# Editing a nanobody against a Flavobacterium C39 peptidase domain

Target sequence: MINNVLMKYIVEAEQPSDGGLESLLKIIKFYNGTSSINDLNYLIQKNYPKSSFKLLIEAAKNNGLIAVHCKEVTINDVIEYNQPLLIKFFGQRGDIHFVFFKSFSALDGFHIWDSRKGYYSLTKENFKQLWHNNDCIAFVSD

Starting nanobody (VHH) sequence: QVQLVESGGGLVQAEGSLRLSCLVSGDEFLFRYMGWYRQAPGKQREFVARIGPFGRIDYADSVRGRFTISKDNSKKTLYLQMGSLQPEDTAVYYCRLLASGDYWGQGTQVTVSS

Structure prediction before any mutation:
């Protein structure tokens, strides 16, 4: 039997966050400024390992933001709309990673916020390769 | 649940015009792909026109310049204005809404005589 001293060195492995709640928080702050969203911050600090569009839409609704799952979205739809979207990328291990699409500019391409990497820009080709399932969450601002 | 009802089809002479309507019942109209498709006898259903989730409009090359897609959010209605109609436009026209599910209407017949 493993003694009690050895048991405290066994660390429970935690999966890294898929970025869903962090990206949603970033989008909520984009629309509402820096106002406190204590329950969402708590969920992010618990490092939820997996999200879904259904969960993220419900979390947005509970924080006063209308969110809609959009299907069959083309890259030209994203470029022309040019408003915040929550999207899914293929992760490095084939997993799903959620990011905040902030904006597009012809000069810099697709502006992304990623909970793991911060802000960066992508070419159209790289965005298309990373974009999972050609769907997203769009938001209604009043 | 969501239901789609097409209307406005009928018989028209070549070079004539028709306006198709698609009434959407239910609460899933915001940020939705909506489109028109058609199926001629013995052929596969083909794309005609769409309004994407963010309002981008696209047409099949065969109808560009002759057909106009639009929608009225207050009436929850999608339209297809068809002009310069030709016998090749003869088909059953279907409305599509892609929301929580992939919804299709029952179709409306358009017949263009020479």
């Amino acid at each position: 039997m493993i003694n009690n001293v050895l048991m405290k060195y066994i660390v429970e492995a935690e999966q890294p966050s898929d970025g869903g709640l962090e990206s949603l928080l970033k989008i909520i702050k984009f629309y509402n400024g820096t106002s406190s969203i204590n329950d969402l911050n708590y969920l992010i600090q618990k490092n939820y390992p997996k999200s879904s569009f259904k969960l993220l839409i419900e979390a947005a609704k509970n924080n006063g933001l209308i969110a809609v799952h959009c299907k069959e979205v083309t890259i030209n739809d994203v470029i022309e709309y040019n408003q915040p979207l929550l999207i899914k990328f293929f992760g490095q291990r084939g997993d799903i990673h959620f990011v905040f699409f902030k904006s597009f500019s012809a000069l810099d391409g697709f502006h992304i916020w990623d909970s793991r990497k911060g802000y960066y820009s992508l070419t159209k080709e790289n965005f298309k390769q990373l974009w999972h399932n050609n769907d997203c969450i769009a938001f209604v601002s009043d | 649940q969501v239901q789609l009802v097409e209307s406005g089809g009928g018989l028209v002479q070549a070079e004539g015009s028709l306006r198709l309507s698609c009434l959407v019942s239910g609460d899933e109209f915001l940020f939705r792909y909506m489109g028109w498709y058609r199926q001629a006898p013995g052929k596969q259903r083909e794309f005609v026109a769409r309004i994407g989730p963010f309002g981008r409009i696209d047409y099949a090359d065969s109808v560009r310049g002759r057909f106009t897609i639009s929608k009225d959010n207050s009436k929850k209605t999608l339209y297809l204005q068809m002009g310069s109609l030709q016998p090749e436009d003869t088909a059953v026209y279907y409305c599509r809404l892609l929301a929580s599910g992939d919804y299709w209407g029952q179709g409306t017949q358009v017949t263009v005589s020479s």

The target is a cysteine peptidase family C39 domain-containing protein from Flavobacterium. Its site combines a hydrophobic patch, including Val68, Cys70, Tyr81, Leu85 and Ala138, with charged residues: Lys71 and Glu72 in a loop, and Asp77 and Glu80 in a helix. Numbering is sequential along each chain, not by an antibody scheme.

All structures and binding effects here are inferred by computation rather than observed. Each variant is made from and compared with the current lead, initially the starting nanobody.

## Y33I and R56Q

What happens when Y33I and R56Q are combined? The variant underperforms badly in silico and has no reliable pose. Binder Tyr33 only grazes target Lys71 and Glu72, whereas Arg56 lies against the helix and forms a salt bridge with Glu80. Neutral glutamine cannot supply that charge, a plausible but unisolated cause.

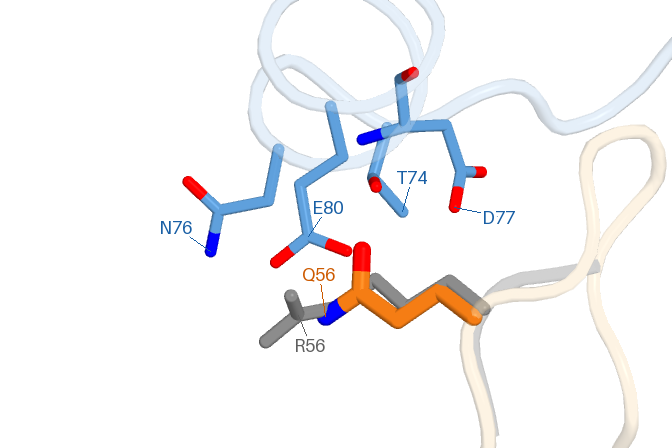
R56Q near target Asn76, Asp77 and Glu80, with the old side chain gray, the new one orange and target residues blue. Dashes in these pictures mark polar contacts in a single prediction; some don't hold up in repeat predictions, and the text doesn't count them.

## F31L and P53M

How do F31L and P53M fare? Computed binding drops sharply, and placement becomes uncertain. In the lead's CDR1, Phe31 covers target Val68, Cys70, Ala138, Phe139 and Val140, while Pro53 in CDR2 rests on Cys70. Leucine may fit the patch poorly, or losing proline may loosen CDR2.

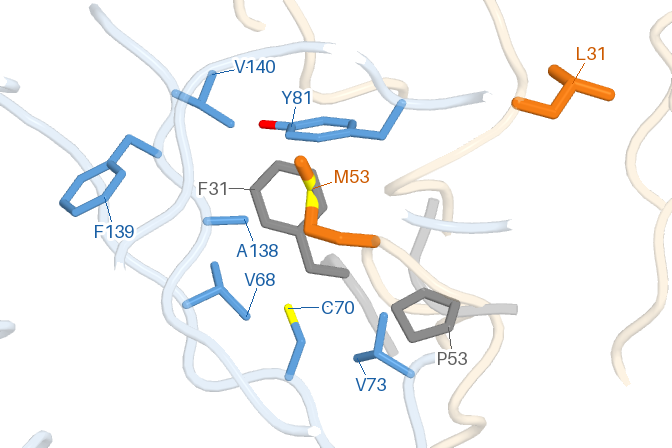
F31L and P53M near target Val68, Cys70, Tyr81 and Ala138.

## F54R and S100A

What follows from F54R with S100A? The pair underperforms by a wide margin in silico, with no dependable pose. Binder Phe54 nestles among target Cys70, Asp77, Tyr81, Leu85, Cys136 and Ala138, a mostly nonpolar setting that probably disfavors arginine. Binder Ser100 hydrogen-bonds to target Lys71 through its backbone, which alanine could in principle also do.

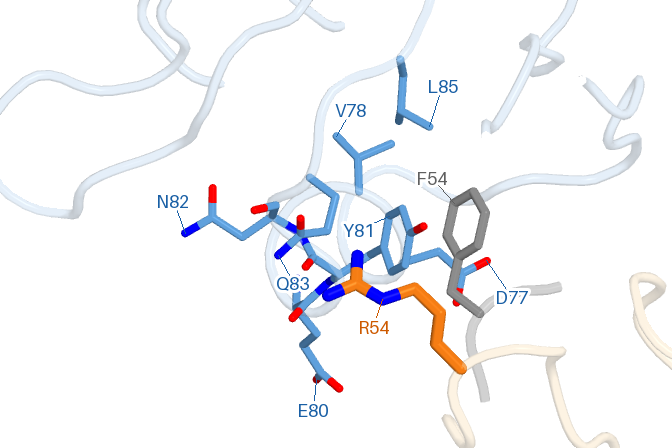
F54R, laid onto the earlier design's pose, near target Asp77, Tyr81 and Leu85.

## F31L and A99E

What if F31L is paired with A99E? Computed binding falls steeply, and no pose is trustworthy. Binder Ala99 makes a backbone hydrogen bond to target Lys71, and glutamate there could bring negative charge near target Glu72. Leu31 is common to two poor variants, but neither tests it alone.

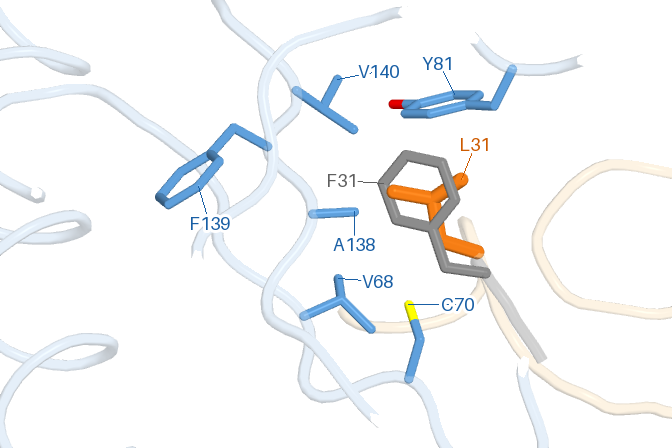
F31L near target Val68, Cys70, Ala138 and Val140.

## R32P and Y33F

How does the nanobody respond to R32P and Y33F? It underperforms heavily in silico and cannot be placed reliably. Binder Arg32 hydrogen-bonds to the backbone of target His69. Proline has no donor for that bond and may bend CDR1, although the loss of binder Tyr33's hydroxyl could also matter.

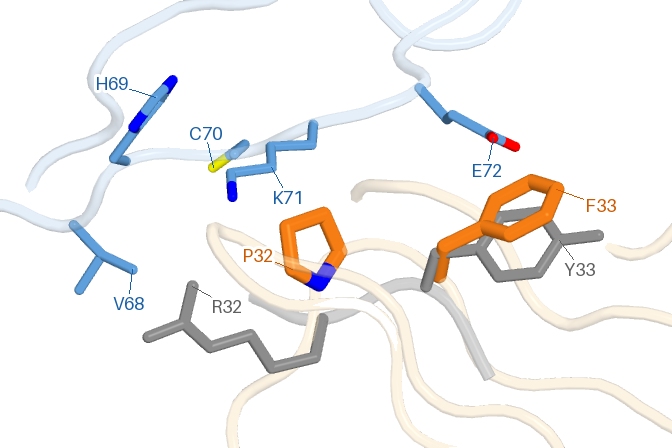
R32P and Y33F, laid onto the earlier design's pose, near target His69, Lys71 and Glu72.

## R32Y and P53V

What do R32Y and P53V do together? Computed binding goes far down, leaving the pose unresolved. Tyrosine may not reproduce the bond from binder Arg32 to target His69, and valine lacks the backbone constraint of binder Pro53 beside target Cys70. Either could be responsible.

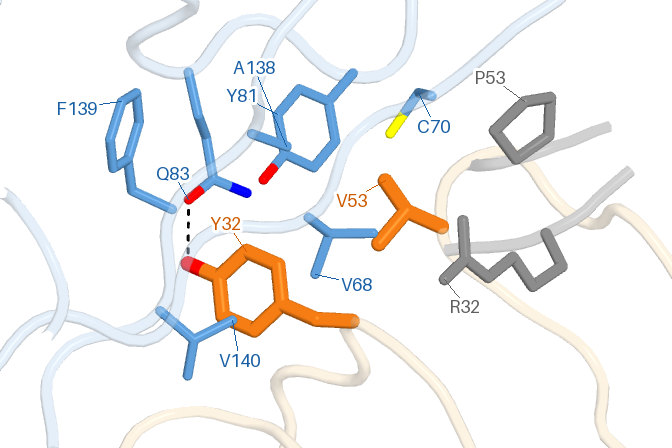
R32Y and P53V near target Val68, Cys70 and Tyr81.

## L30I and F31M

What is the effect of L30I with F31M? The variant outperforms the start in silico and becomes the current lead. Binder Ile30, like the leucine before it, only skims the target. Met31 keeps contact with target Val68 and Ala138 and adds Tyr81, but gives up Cys70, Phe139 and Val140.

Elsewhere, binder Arg32 gains contact with target Val68, while Phe54 loses Cys136 and Leu98 loses Lys71. Flexible methionine may settle into the patch better than a rigid ring, though the two edits share the credit.

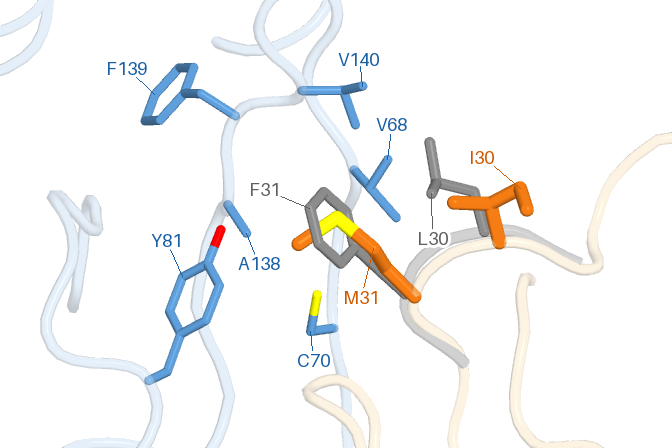
L30I and F31M near target Val68, Tyr81 and Ala138.

## R50K and A99K

How do R50K and A99K compare with this lead? Computed binding is much lower, with no credible pose. Binder Arg50 forms a salt bridge with target Asp77, and lysine keeps the charge but not the forked hydrogen-bonding tip. Lysine at binder position 99 might also repel target Lys71.

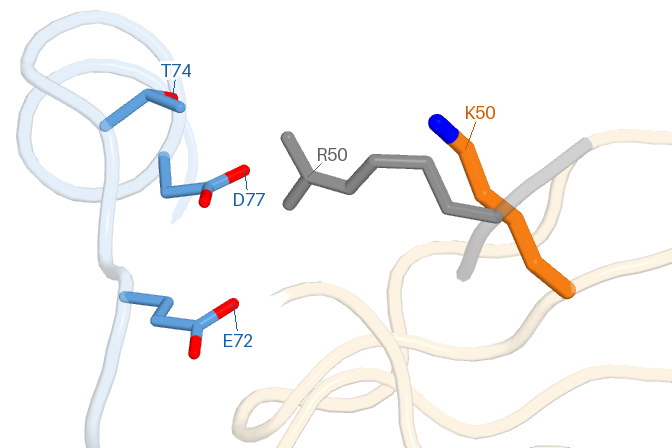
R50K near target Glu72, Thr74 and Asp77.

## I30G and L98H

What comes of I30G plus L98H? The variant underperforms severely in silico, and its placement is unclear. Binder Ile30 scarcely meets target Val68, so glycine would more likely act by loosening CDR1. In CDR3, polar histidine may be a poor substitute for Leu98's packing against target Glu72.

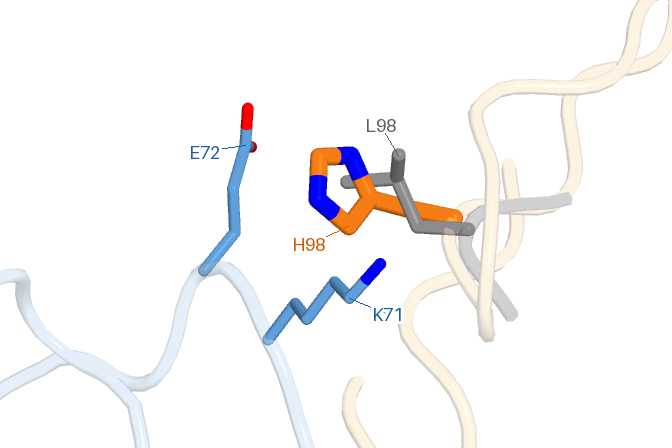
L98H, laid onto the earlier design's pose, near target Lys71 and Glu72.

## I30T and S100Y

Where do I30T and S100Y take the design? Computed binding goes down a long way, without a reliable pose. Threonine makes the binder's peripheral position 30 more polar, and a bulky tyrosine might disturb the backbone bond from binder position 100 to target Lys71. The contacts cannot settle which matters.

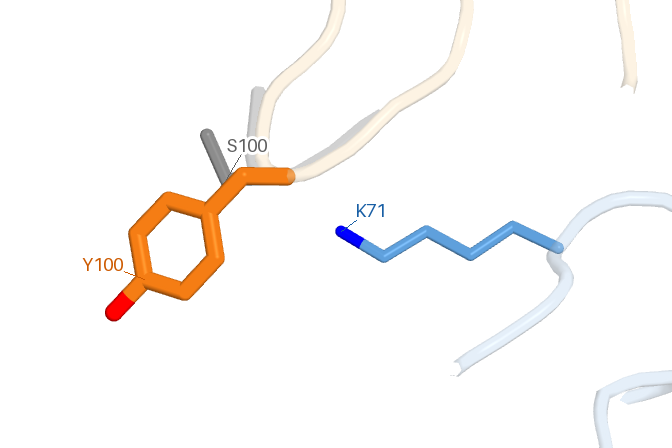
S100Y, laid onto the earlier design's pose, near target Lys71.

## Y33F and F54V

What happens with Y33F and F54V? The pair greatly underperforms in silico, and no pose stands out. In this lead, binder Phe54 touches target Cys70, Val73, Asp77, Tyr81, Leu85 and Ala138, and valine is probably too small to fill that space. Y33F has appeared in another poor variant, however, so it may contribute.

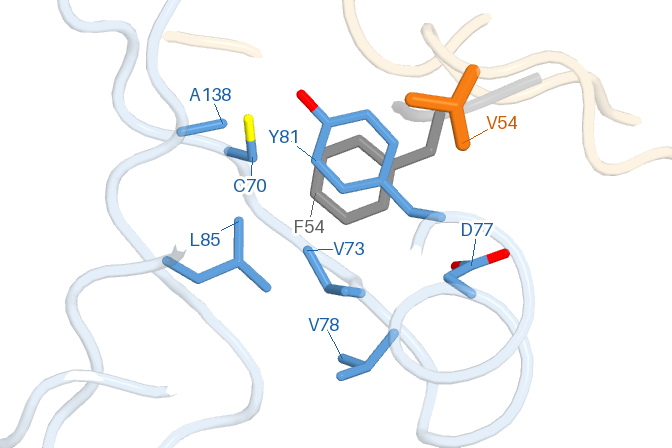
F54V near target Cys70, Val73, Tyr81 and Leu85.

## L98V and S100D

How does CDR3 take L98V and S100D? Computed binding goes up strongly, and the current lead now carries both edits alongside L30I and F31M. Binder Val98 rests on target Lys71 and Glu72, where leucine reached only Glu72. Asp100 preserves the backbone bond to Lys71, and its negative charge may suit that lysine, although no salt bridge appears.

The gain comes despite binder Met31 losing target Tyr81, Arg32 losing Val68, and Ala99 losing its bond to Lys71. Neither edit can be credited alone.

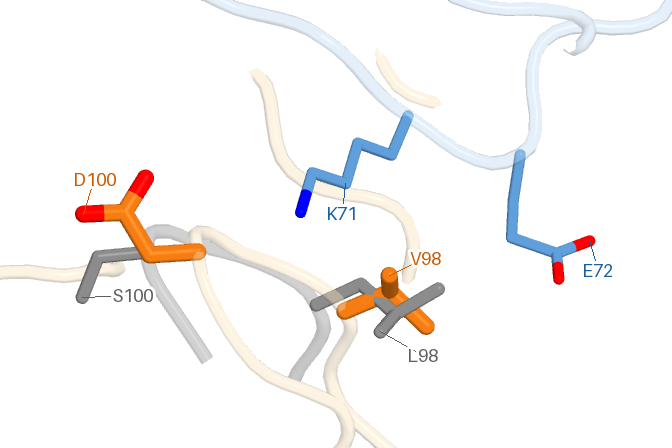
L98V and S100D near target Lys71 and Glu72.

## R32K and I57T

What do R32K and I57T change? The variant underperforms the current lead in silico. Binder Lys32 still bonds to the backbone of target His69, and position 57 has no lasting target contact as either residue. Binder Met31 even regains target Tyr81, and Ala99 its bond to Lys71, so the contacts do not explain the decline.

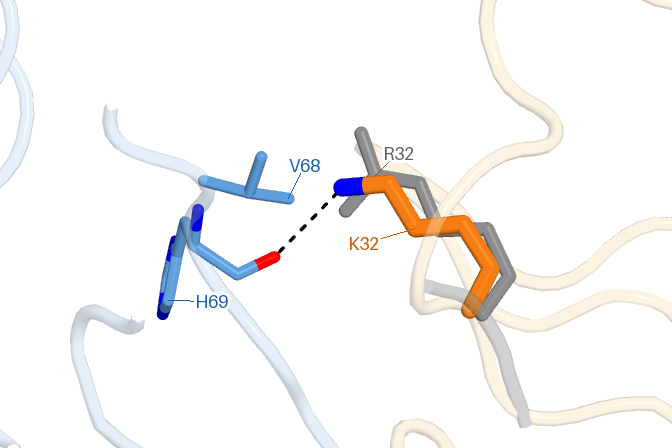
R32K near target Val68 and His69.

## R56H and V98R

What results from R56H with V98R? Computed binding drops markedly. Binder His56 still lies against target Asn76, Asp77 and Glu80, but a hydrogen bond replaces the salt bridge to Glu80. Binder Arg98 loses target Glu72 and brings positive charge close to Lys71. Both electrostatic changes plausibly hurt, outweighing small contact shifts at binder Met31 and Phe54.

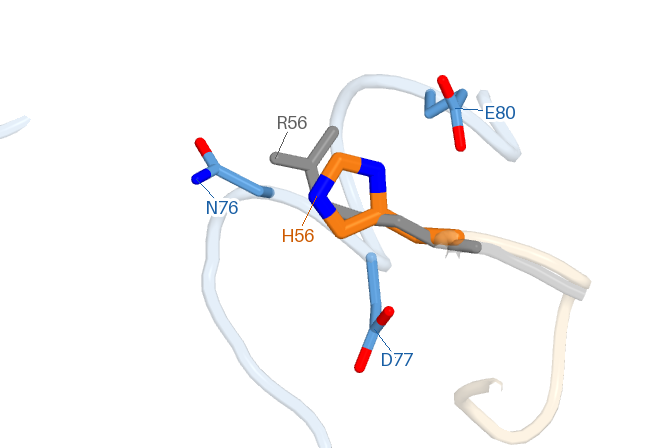
R56H near target Asn76, Asp77 and Glu80.

## M31I and R56T

How do M31I and R56T perform? They underperform substantially in silico. Binder Ile31 touches target Cys70 and Val140 instead of Val68 and Ala138. The short Thr56 hydrogen-bonds to target Asp77 but reaches neither Asn76 nor Glu80. New contacts from binder Arg50, Pro53 and Phe54 apparently fail to offset the shifted packing and lost salt bridge.

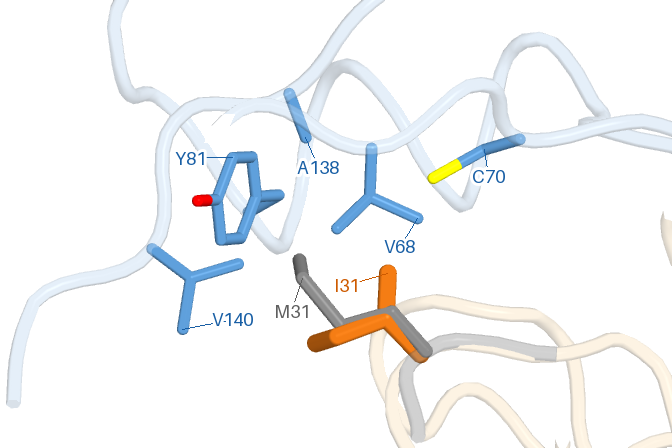
M31I near target Val68, Cys70, Ala138 and Val140.

## R96K and A99I

What is the outcome of R96K and A99I? Computed binding goes down sharply. Binder Lys96 retains arginine's salt bridge with target Glu72, and Ile99, like alanine, merely brushes target Lys71. Binder Asp102 now sits near Glu72, so repulsion between these acids may contribute.

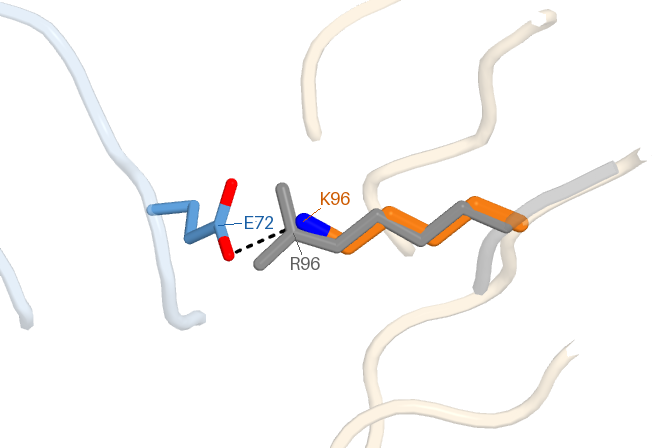
R96K near target Glu72.

## The resulting design

The best design carries L30I, F31M, L98V and S100D. It far outperforms the start in silico, and its interface is predicted with confidence.

Final sequence: QVQLVESGGGLVQAEGSLRLSCLVSGDEFIMRYMGWYRQAPGKQREFVARIGPFGRIDYADSVRGRFTISKDNSKKTLYLQMGSLQPEDTAVYYCRLVADGDYWGQGTQVTVSS

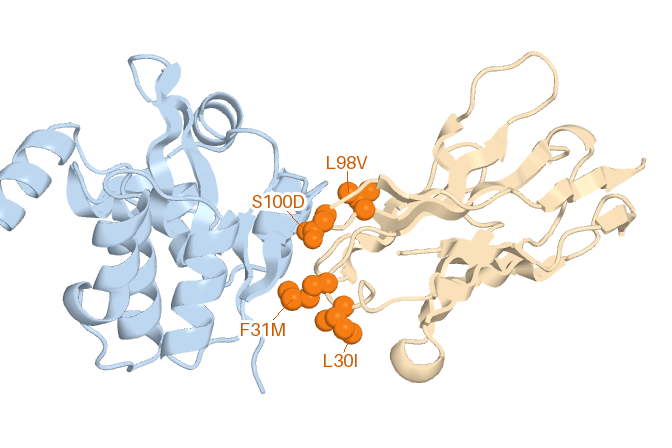
The whole final complex, with the target pale blue, the binder pale orange and side chains that differ from the start as orange spheres.

## What this target wants

Because edits came in pairs, preferences at single positions are inferences.

On the hydrophobic patch, the predictions favor a large aromatic at binder position 54, with Pro53 against target Cys70. At position 31 they favor flexible methionine over target Val68 and Ala138, accompanied by Ile30.

Around the patch, they favor binder arginines: Arg50 pairs with target Asp77, Arg56 with Glu80 and Arg96 with Glu72, while Arg32 bonds to the His69 backbone. At the target's Lys71–Glu72 loop, they favor compact, nonpolar Val98 together with acidic Asp100, and Tyr33 resting on Glu72.

The predictions argue against a small or charged residue at binder position 54, leucine or isoleucine at 31, and like charges near target Lys71 or Glu72. They also discourage replacing the interface arginines, since every variant that does so, even with lysine, has lower computed binding.